# Nanobody substitutions against a LysR family substrate-binding protein

The target is a LysR family transcriptional regulator substrate-binding protein from Bacillales.

Target sequence: MYASIPLYREEYVLVVSEKHELATEDSISVNQLQSLPMIMYPKQFLGRRLLDAHSQQHGIHLNTVVETTTGPSLFRFVKANIGATLQPLPLSRSLDEPDLRIIPINDYPPTREIGIVYRADKYLSYAVQRFIETMVEKLKL

Starting nanobody, numbered sequentially along the chain: QVQLVESGGGLVQAEGSLRLSCLVSGDIFSRSTLGWYRQAPGKQREFVARILSDGGTKYADSVRGRFTISKDNSKKTLYLQMGSLQPEDTAVYYCRLFYRDSYWGQGTQVTVSS

Computed backbone of the complex, before any changes:
């Protein structure tokens, strides 16, 4: 049996090649995602299911032109300007790639919740309890 | 930390030329997309030209063949060579640097008299 402690939420952003037509926009609306060629993880991935649910909620149909299972492969297709992708902002900023651009969504960005998941039916060591307490103090907002 | 300073604007007669410069502070110049935008009185700011981190260029249709964008990574300076200027080119010209965030200069006035 698992329990969870929510810590914070992350917004998704559009990630495109520097050569992409949207690459110089300061931001886009969620409706501009309609019909963009997209590079996505397969439908069984949690991140993909979250994005599909968000798209359905906002009446948007994402045009997935490539499905791939790894981050390095996904960003290779994006760098080649084959399509755009949606990724969490912190992950996107960590890429440090001069041929990629990050475009915020200014109205209804998809979000994900980041938290701690643990076995509620198991004894937690003091070190693990201190780790959890520290993470809650530093990160939950 | 990142500052952009335009220079080279002024008054010029139609068919004349000007060269704009944009000096950029900071170490992200060579990794960034750089561009020129302009805003005429009573109009929205519009795209003029941009140069990619790898040197690839793009121009608005209204300036293609007349304007040339270039950069010098060692001097951290972006240039716009403007030729065959017309009164319709009269605007405040803005330098833009974009990598993860956008940075804008304060602008330099270009006035083309007939």
């Amino acid at each position: 049996m698992y329990a969870s402690i929510p810590l914070y939420r992350e917004e998704y952003v559009l990630v495109v090649s520097e050569k992409h037509e949207l690459a110089t926009e300061d931001s886009i609306s969620v409706n501009q995602l309609q019909s963009l060629p997209m590079i996505m993880y397969p439908k069984q991935f949690l991140g993909r299911r979250l994005l599909d649910a968000h798209s359905q909620q906002h009446g948007i149909h994402l045009n997935t032109v490539v499905e791939t299972t790894t981050g390095p492969s996904l960003f290779r297709f994006v760098k080649a300007n084959i399509g755009a992708t949606l990724q969490p902002l912190p992950l996107s900023r960590s890429l440090d790639e001069p041929d990629l651009r990050i475009i915020p969504i200014n109205d209804y960005p998809p979000t994900r919740e980041i938290g701690i998941v643990y076995r509620a039916d198991k004894y937690l060591s003091y070190a693990v309890q201190r780790f959890i307490e520290t993470m809650v103090e530093k990160l939950k907002l | 930390q990142v500052q952009l300073v335009e220079s080279g604007g002024g008054l010029v007669q139609a068919e004349g030329s000007l060269r704009l410069s944009c000096l950029v502070s900071g170490d992200i110049f060579s990794r960034s997309t750089l561009g020129w935008y302009r805003q005429a009185p009573g109009k929205q700011r519009e795209f003029v030209a941009r140069i990619l981190s790898d040197g690839g260029t793009k121009y608005a249709d209204s300036v293609r063949g007349r304007f040339t964008i270039s950069k010098d990574n060692s001097k951290k300076t972006l240039y716009l060579q403007m030729g065959s200027l017309q009164p319709e080119d009269t605007a405040v010209y803005y330098c833009r640097l974009f990598y993860r965030d956008s940075y804008w200069g304060q602008g330099t006035q270009v006035t083309v008299s007939s």

Every structure and every effect on binding described here is a computational prediction, not a measurement.

## Trial 1: Ser32Ala and Asp101Glu

Ser32Ala removes a hydroxyl from a CDR1 residue that only grazes the target's Glu18 and Arg101. Asp101Glu lengthens a CDR3 side chain that forms a salt bridge with the target's Arg93. Set against the starting design, this variant is predicted to be a weaker binder.

It has no reliable docked position, so there are no new contacts to inspect. Both changes are conservative, and the original contacts do not explain the loss or say which is responsible. The starting design stays.

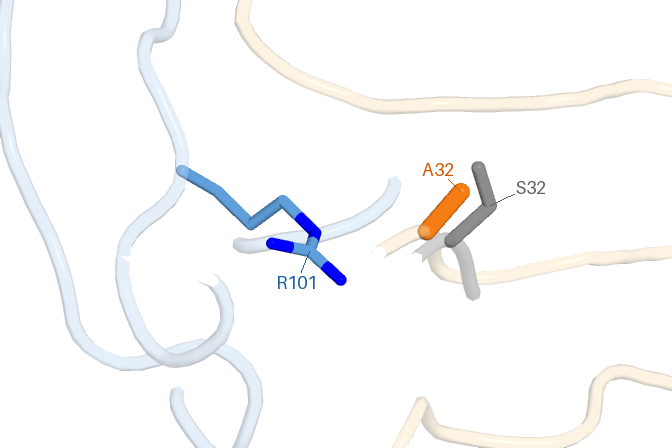
Ser32Ala beside the target's Arg101, with the old side chain in gray, the new one in orange and target residues in blue. Here and below, any dashes link polar atoms that lie close in one sampled model; the text follows the consensus of the predictions, so the two can differ.

## Trial 2: Arg96Asn

The binder's Arg96, in CDR3, lies against the target's Thr24, hydrogen bonds to its backbone and forms a salt bridge with Asp26. Arg96Asn lowers the predicted affinity sharply.

The variant cannot be placed on the target with confidence. Asparagine can still donate hydrogen bonds, but it is short and neutral, so it probably cannot span this loop or pair with its carboxylate as arginine does. We keep Arg96.

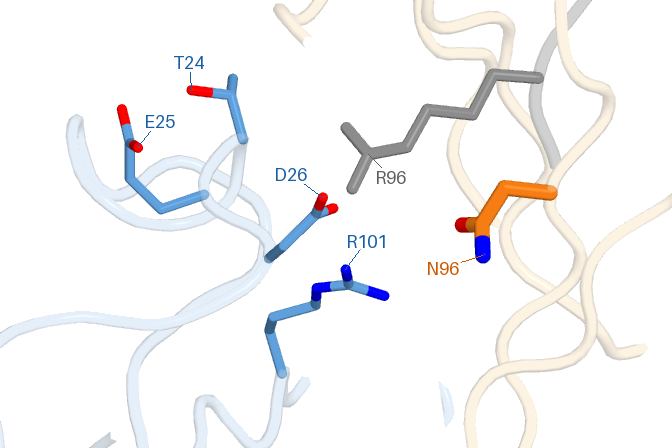
Arg96Asn with the target's Thr24, Glu25, Asp26 and Arg101.

## Trial 3: Arg31Phe

Arg31, in CDR1, makes a salt bridge with the target's Asp96 and rests against Pro98 in the same loop. In the modelled complex, the Arg31Phe variant binds less favorably than the starting design.

No dependable arrangement emerges. An aromatic ring can stack well on proline, but it offers an aspartate no counter-charge, and I suspect the salt bridge is the more valuable interaction here. Arg31 stays.

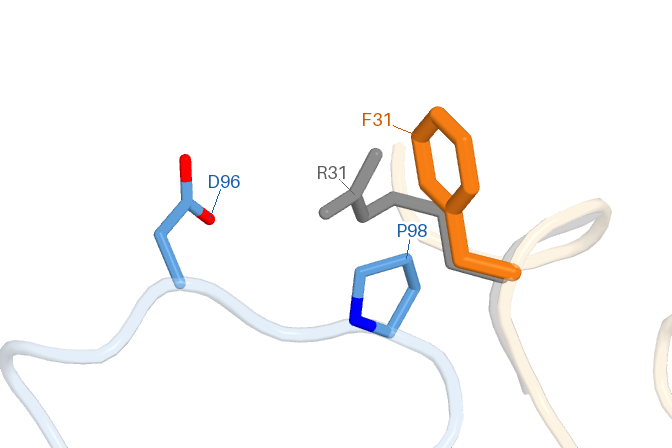
Arg31Phe with the target's Asp96 and Pro98.

## Trial 4: Arg31His and Ser53Tyr

Arg31His changes the same partner of the target's Asp96 and Pro98. Ser53Tyr enlarges a CDR2 residue that hydrogen bonds to the target's Glu18 through both backbone and side chain. Relative to the starting design, the pair greatly weakens the predicted association.

The binding geometry becomes uncertain. Histidine is shorter than arginine and mostly uncharged at neutral pH, while tyrosine puts a bulky ring where a small hydroxyl fitted. Either could be costly, and this trial cannot separate them. Neither is kept.

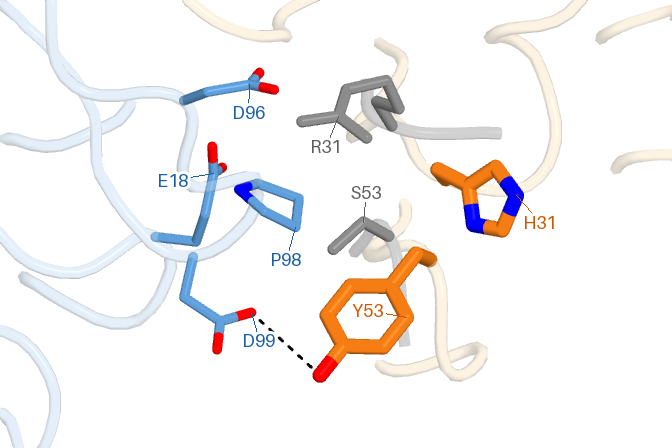
Ser53Tyr and Arg31His with the target's Glu18, Asp96, Pro98 and Asp99.

## Trial 5: Thr33Ser

Thr33, in CDR1, hydrogen bonds to the target's Glu18 and Arg101, and Thr33Ser removes its methyl group. This variant is expected to bind the target about as well as the starting design.

Ser33 keeps the bond to Arg101 but loses the one to Glu18. Elsewhere, the binder's Arg50 gains contact with the target's Thr24 and a hydrogen bond to the Glu18 backbone, and Ser53 settles against Pro98. The binder's Phe98, meanwhile, lets go of the target's Ala23 and Ile103. The gains and losses seem to cancel, and the methyl appears dispensable. With no clear advantage, Thr33 remains.

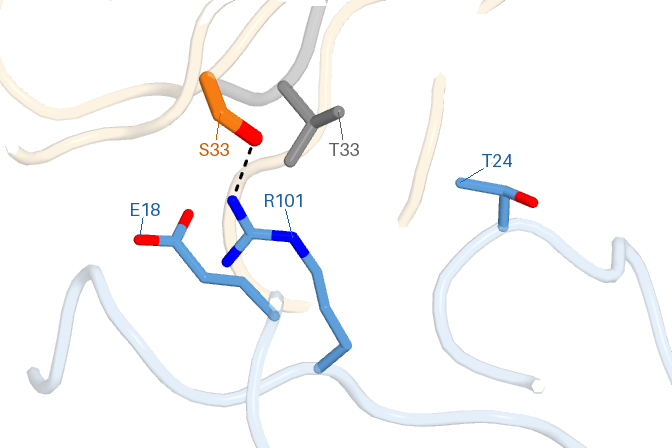
Thr33Ser with the target's Glu18, Thr24 and Arg101.

## Trial 6: Arg96Val

Arg96Val puts a small, branched hydrocarbon in place of the CDR3 arginine that engages the target's Thr24 and Asp26. This form of the binder is predicted to grip the target far less tightly.

The complex has no well-defined geometry. A valine side chain can form neither the hydrogen bond nor the salt bridge and, like asparagine, is probably too short to cover Thr24 in the same way. The starting design stands.

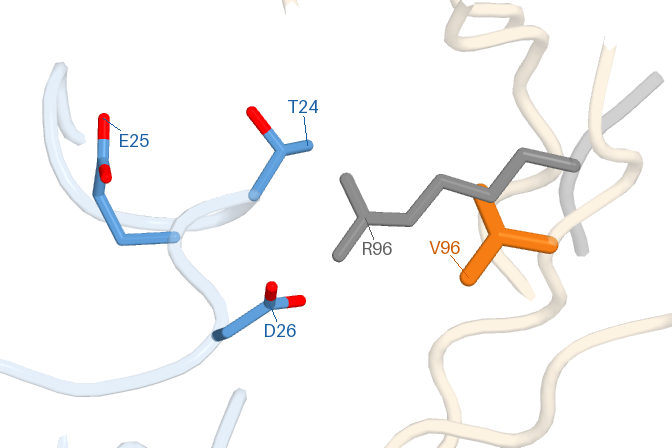
Arg96Val with the target's Thr24, Glu25 and Asp26.

## Trial 7: Leu52Phe

Leu52, in CDR2, lies against the target's Glu18 and Lys19. Set against the starting design, the Leu52Phe variant is predicted to be a stronger binder.

Phe52 touches the same residues. Although both are charged, their side chains have hydrocarbon stems, which a broad ring may cover better than leucine does. The rest of the interface adjusts too. The binder's Arg50 meets the target's Thr24, and Ser53 gains a hydrogen bond to the Pro98 backbone.

Some shifts look unfavorable: the binder's Asp54 approaches the like-charged Glu18, Tyr99 leaves the target's Pro98, and the binder's Asp101 loses its salt bridge with Arg93. These costs are apparently outweighed, and Leu52Phe is carried forward as the best design so far.

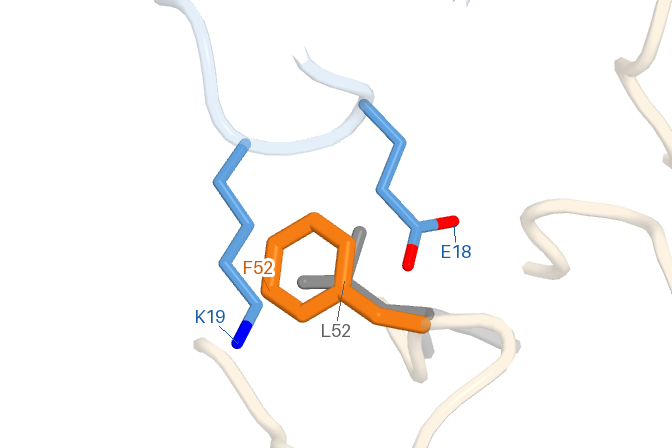
Leu52Phe with the target's Glu18 and Lys19.

## Trial 8: Ser32Tyr and Arg50Lys

Ser32Tyr enlarges a CDR1 residue that now just brushes the target's Arg101. Arg50Lys changes the CDR2 residue resting on the target's Thr24. Together they lower the predicted affinity steeply compared with the best design so far.

The variant finds no convincing placement. Tyrosine may be too large for position 32, or lysine, despite keeping the charge, may be a poor stand-in for arginine's flat guanidinium group. We cannot tell which, and both are dropped.

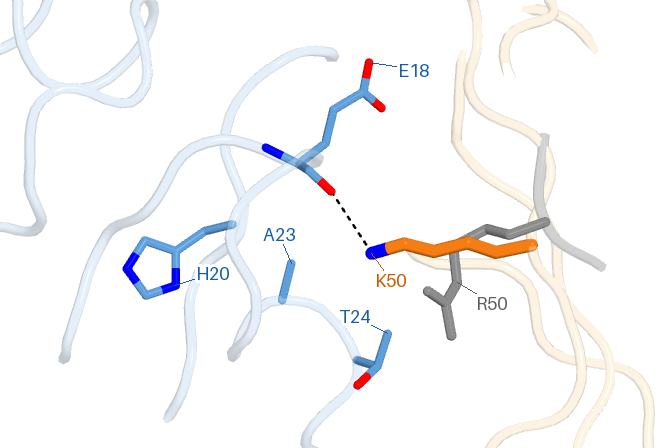
Arg50Lys with the target's Glu18, His20, Ala23 and Thr24.

## Trial 9: Arg96Leu

The binder's Arg96 still holds the target's Thr24 and Asp26 when Arg96Leu is introduced. In the modelled complex, this variant binds much less favorably than the best design so far.

Again the docking is unreliable. Leucine reaches further than valine, but that does not help. Asparagine, valine and leucine all lack arginine's length and positive charge, which suggests that this site needs one or both. Arg96 is retained.

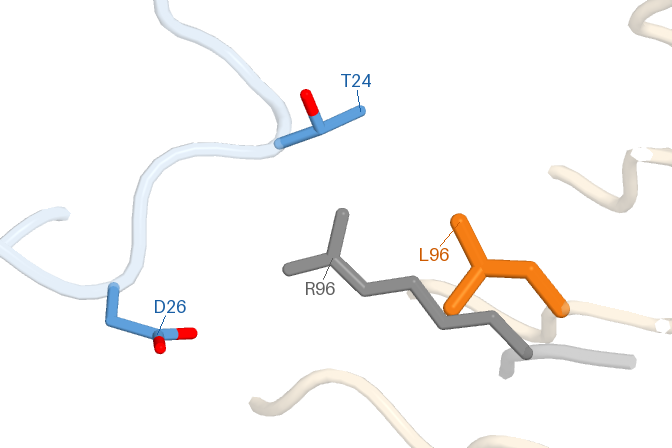
Arg96Leu with the target's Thr24 and Asp26.

## Trial 10: Tyr99Leu

Tyr99, in CDR3, hydrogen bonds to the target's Asp96. Relative to the best design so far, Tyr99Leu substantially weakens the predicted association.

No trustworthy complex results. Leucine keeps some hydrophobic bulk but has neither the hydroxyl nor the ring. A polar tip on a long, rigid side chain seems to suit this acidic loop, although the hydrogen bond and the shape are lost together here. Tyr99 stays.

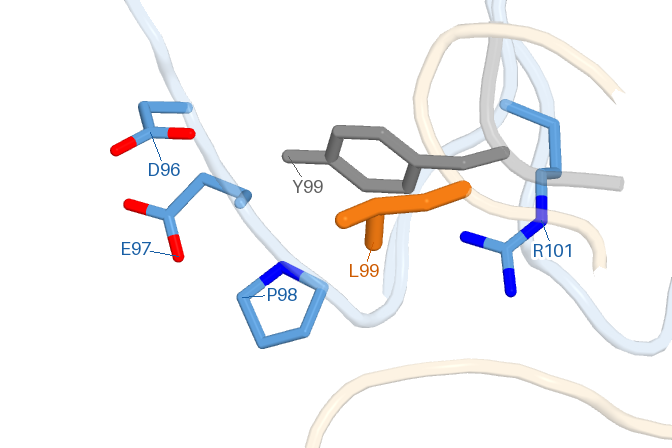
Tyr99Leu with the target's Asp96, Glu97, Pro98 and Arg101.

## Trial 11: Ile28Leu and Phe98Ile

Ile28Leu alters a CDR1 residue with no persistent target contact. Phe98Ile replaces a CDR3 ring that lies against the target's Ala23, Thr24, Arg101 and Ile103. This variant is expected to bind better than the best design so far.

Leu28 also makes no lasting contact. Ile98 touches less of the target, keeping Thr24, but its backbone now hydrogen bonds to the target's Arg101. Next door, Tyr99 gains hydrogen bonds to the backbone of the target's Asp96 and Glu97 and lies against Glu97.

A smaller residue at 98 may let CDR3 seat more closely. Leu28 could also act indirectly by shaping CDR1, so neither substitution can take the credit alone. Both are carried forward alongside Phe52.

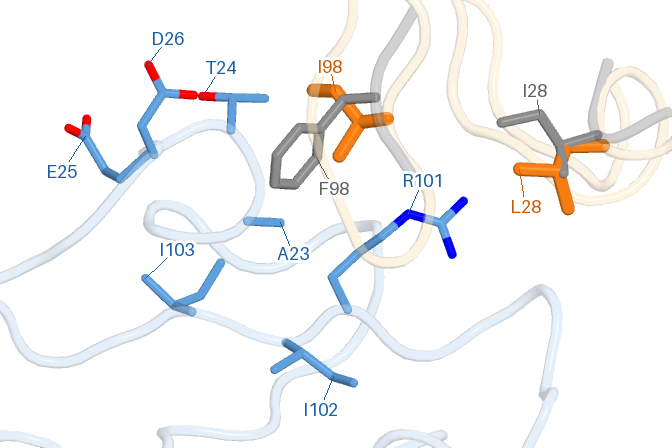
Phe98Ile and Ile28Leu, with the target's Ala23 through Asp26 and Arg101 through Ile103.

## Trial 12: Phe52Arg and Tyr99Ala

Phe52Arg replaces the ring covering the target's Glu18 and Lys19. Tyr99Ala truncates the residue that now both lies against and hydrogen bonds to the target's Asp96 and Glu97. This form is predicted to grip much less tightly than the best design so far.

Its position on the target is unresolved. Given the leucine result, losing Tyr99 could be enough to explain that. Arginine at 52 might pair with Glu18 or be repelled by Lys19, but its own effect is hidden. Neither change is kept.

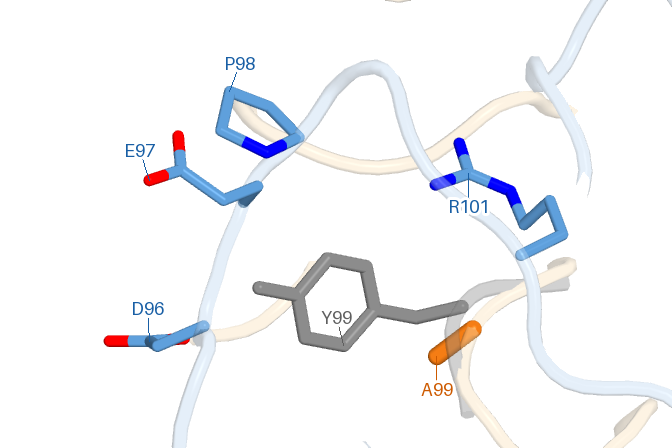
Tyr99Ala, laid onto the earlier design's pose, with the target's Asp96, Glu97, Pro98 and Arg101.

## Trial 13: Arg31Ser and Phe52Gly

Arg31Ser shortens a residue that now forms a salt bridge with the target's Asp96, hydrogen bonds to that residue's backbone and rests on Pro98, while its own backbone bonds to the target's Arg101. Phe52Gly removes the side chain over the target's Glu18 and Lys19. Set against the best design so far, the variant is predicted to be a far weaker binder.

No credible binding mode appears. The pair strips a charge from one patch and a packing surface from another, and glycine may also loosen CDR2. Their shares of the loss are unknown, and both are discarded.

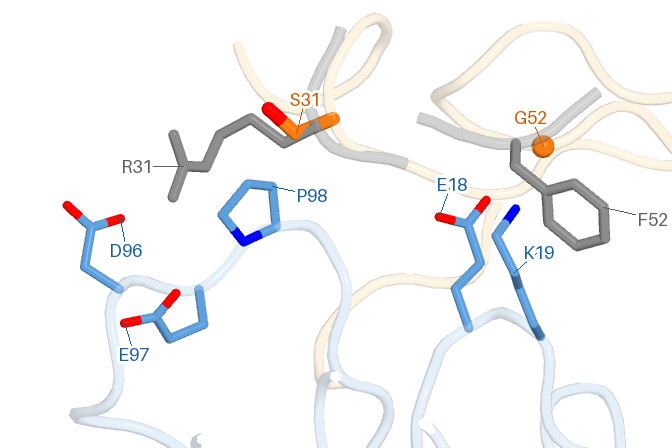
Arg31Ser and Phe52Gly with the target's Glu18, Lys19, Asp96, Glu97 and Pro98.

## Trial 14: Ile98Asp

The binder's Ile98 touches the target's Thr24 and bonds through its backbone to the target's Arg101. Ile98Asp lowers the predicted affinity relative to the best design so far.

Asp98 preserves both interactions, but the neighboring Tyr99 loses its hydrogen bonds to the backbone of the target's Asp96 and Glu97, along with its packing against Glu97. A carboxylate is costly to shield from water, and it may shift CDR3 in a site that accommodates the nonpolar phenylalanine and isoleucine. The substituted residue's own contacts would not have revealed the problem. Ile98 remains.

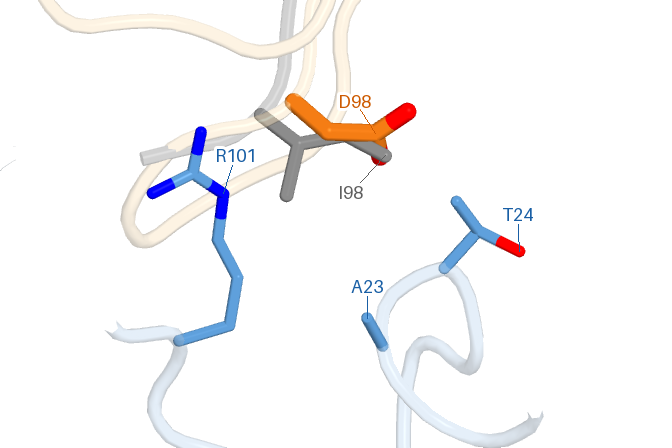
Ile98Asp with the target's Ala23, Thr24 and Arg101.

## Trial 15: Asp54Asn

Asp54, in CDR2, forms a salt bridge with the target's Lys19 but also sits near the negative charge of Glu18. Asp54Asn removes the charge with little change in shape. In the modelled complex, it binds far less favorably than the best design so far.

Asn54 makes only glancing contact with either residue, and the binder's Tyr99 loses its hydrogen bond to the target's Asp96 backbone. The attraction to Lys19 is probably worth much more than relief from the repulsion by Glu18. We keep Asp54.

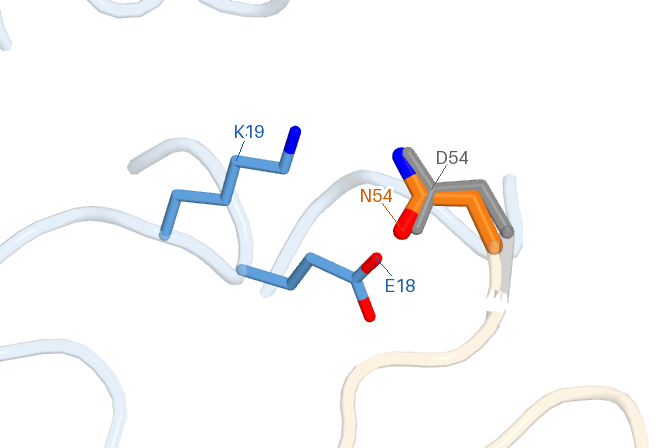
Asp54Asn with the target's Glu18 and Lys19.

## Trial 16: Ser32Ala and Asp101Glu

The substitutions from trial 1 return on a binder that now carries Leu28, Phe52 and Ile98. Ser32 skims the target's Glu18 and Arg101, and the binder's Asp101 is once more paired with the target's Arg93. Relative to the best design so far, the pair leaves the predicted association essentially unchanged.

Ala32 skims the same residues, while Glu101 makes no consistent contact. That salt bridge therefore looks expendable here, as trial 7 also suggested. The pair was harmful on the starting design, so the improved interface may simply be more tolerant. With nothing gained, it is not adopted.

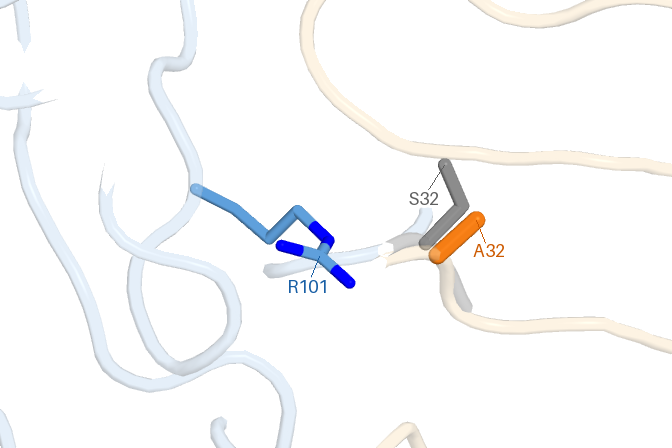
Ser32Ala beside the target's Arg101.

## Trial 17: Ile98Phe and Tyr99Gly

Ile98Phe restores the original ring at the position contacting the target's Thr24 and Arg101. Tyr99Gly removes the side chain that engages the target's Asp96 and Glu97. This variant is expected to bind much worse than the best design so far.

The model gives no clear placement for it. Phe98 was compatible with docking in earlier designs, whereas every variant lacking Tyr99 has fared very poorly. The glycine is thus the likelier cause, though it is not isolated here. Both substitutions are rejected.

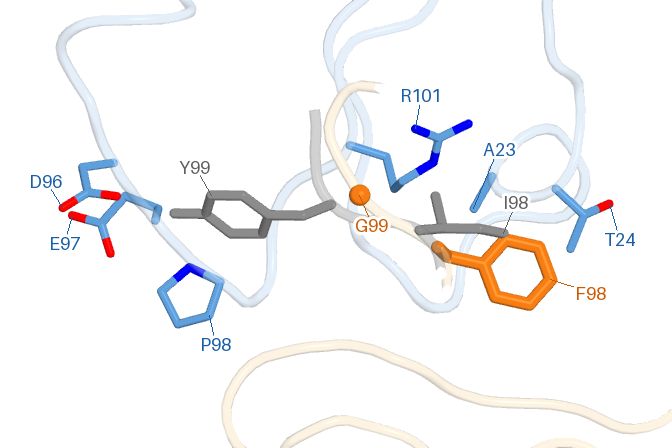
Tyr99Gly and Ile98Phe with the target's Ala23, Thr24, Asp96, Glu97, Pro98 and Arg101.

## The final design

The best design overall comes from trial 11 and carries Ile28Leu, Leu52Phe and Phe98Ile. It is predicted to bind far better than the starting nanobody, with moderate confidence in the modelled interface.

Final sequence: QVQLVESGGGLVQAEGSLRLSCLVSGDLFSRSTLGWYRQAPGKQREFVARIFSDGGTKYADSVRGRFTISKDNSKKTLYLQMGSLQPEDTAVYYCRLIYRDSYWGQGTQVTVSS

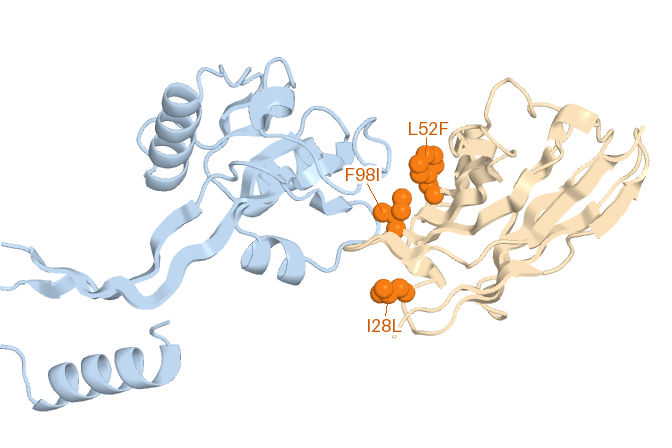
The whole final complex, with the target in pale blue, the binder in pale orange and the side chains that differ from the start as orange spheres.

## What this target wants from a binder

The predictions favor matching charges across a surface made mostly of loops. The binder's Arg96 serves the target's Thr24 and Asp26, its Arg31 pairs with the target's Asp96, and its Asp54 pairs with Lys19. Neutral replacements at each of these positions weaken predicted binding. The binder's Arg100 also pairs with the target's Asp96, but it was never varied.

They favor aromatic side chains in two places: tyrosine at binder position 99, packing and hydrogen bonding along the target's Asp96 and Glu97, and phenylalanine at 52, covering Glu18 and Lys19. Position 98 appears to prefer a nonpolar residue that leaves Tyr99 well seated, with isoleucine favored in combination with Leu28.

Position 33 accepts either threonine or serine, and the improved binder tolerates Ala32 with Glu101. The changes to avoid are neutralizing the charges at 31, 54 or 96, shrinking Tyr99 and placing aspartate at 98. Tyrosine at 32 or 53, lysine at 50, and arginine or glycine at 52 also deserve caution, although each was tested only alongside another substitution.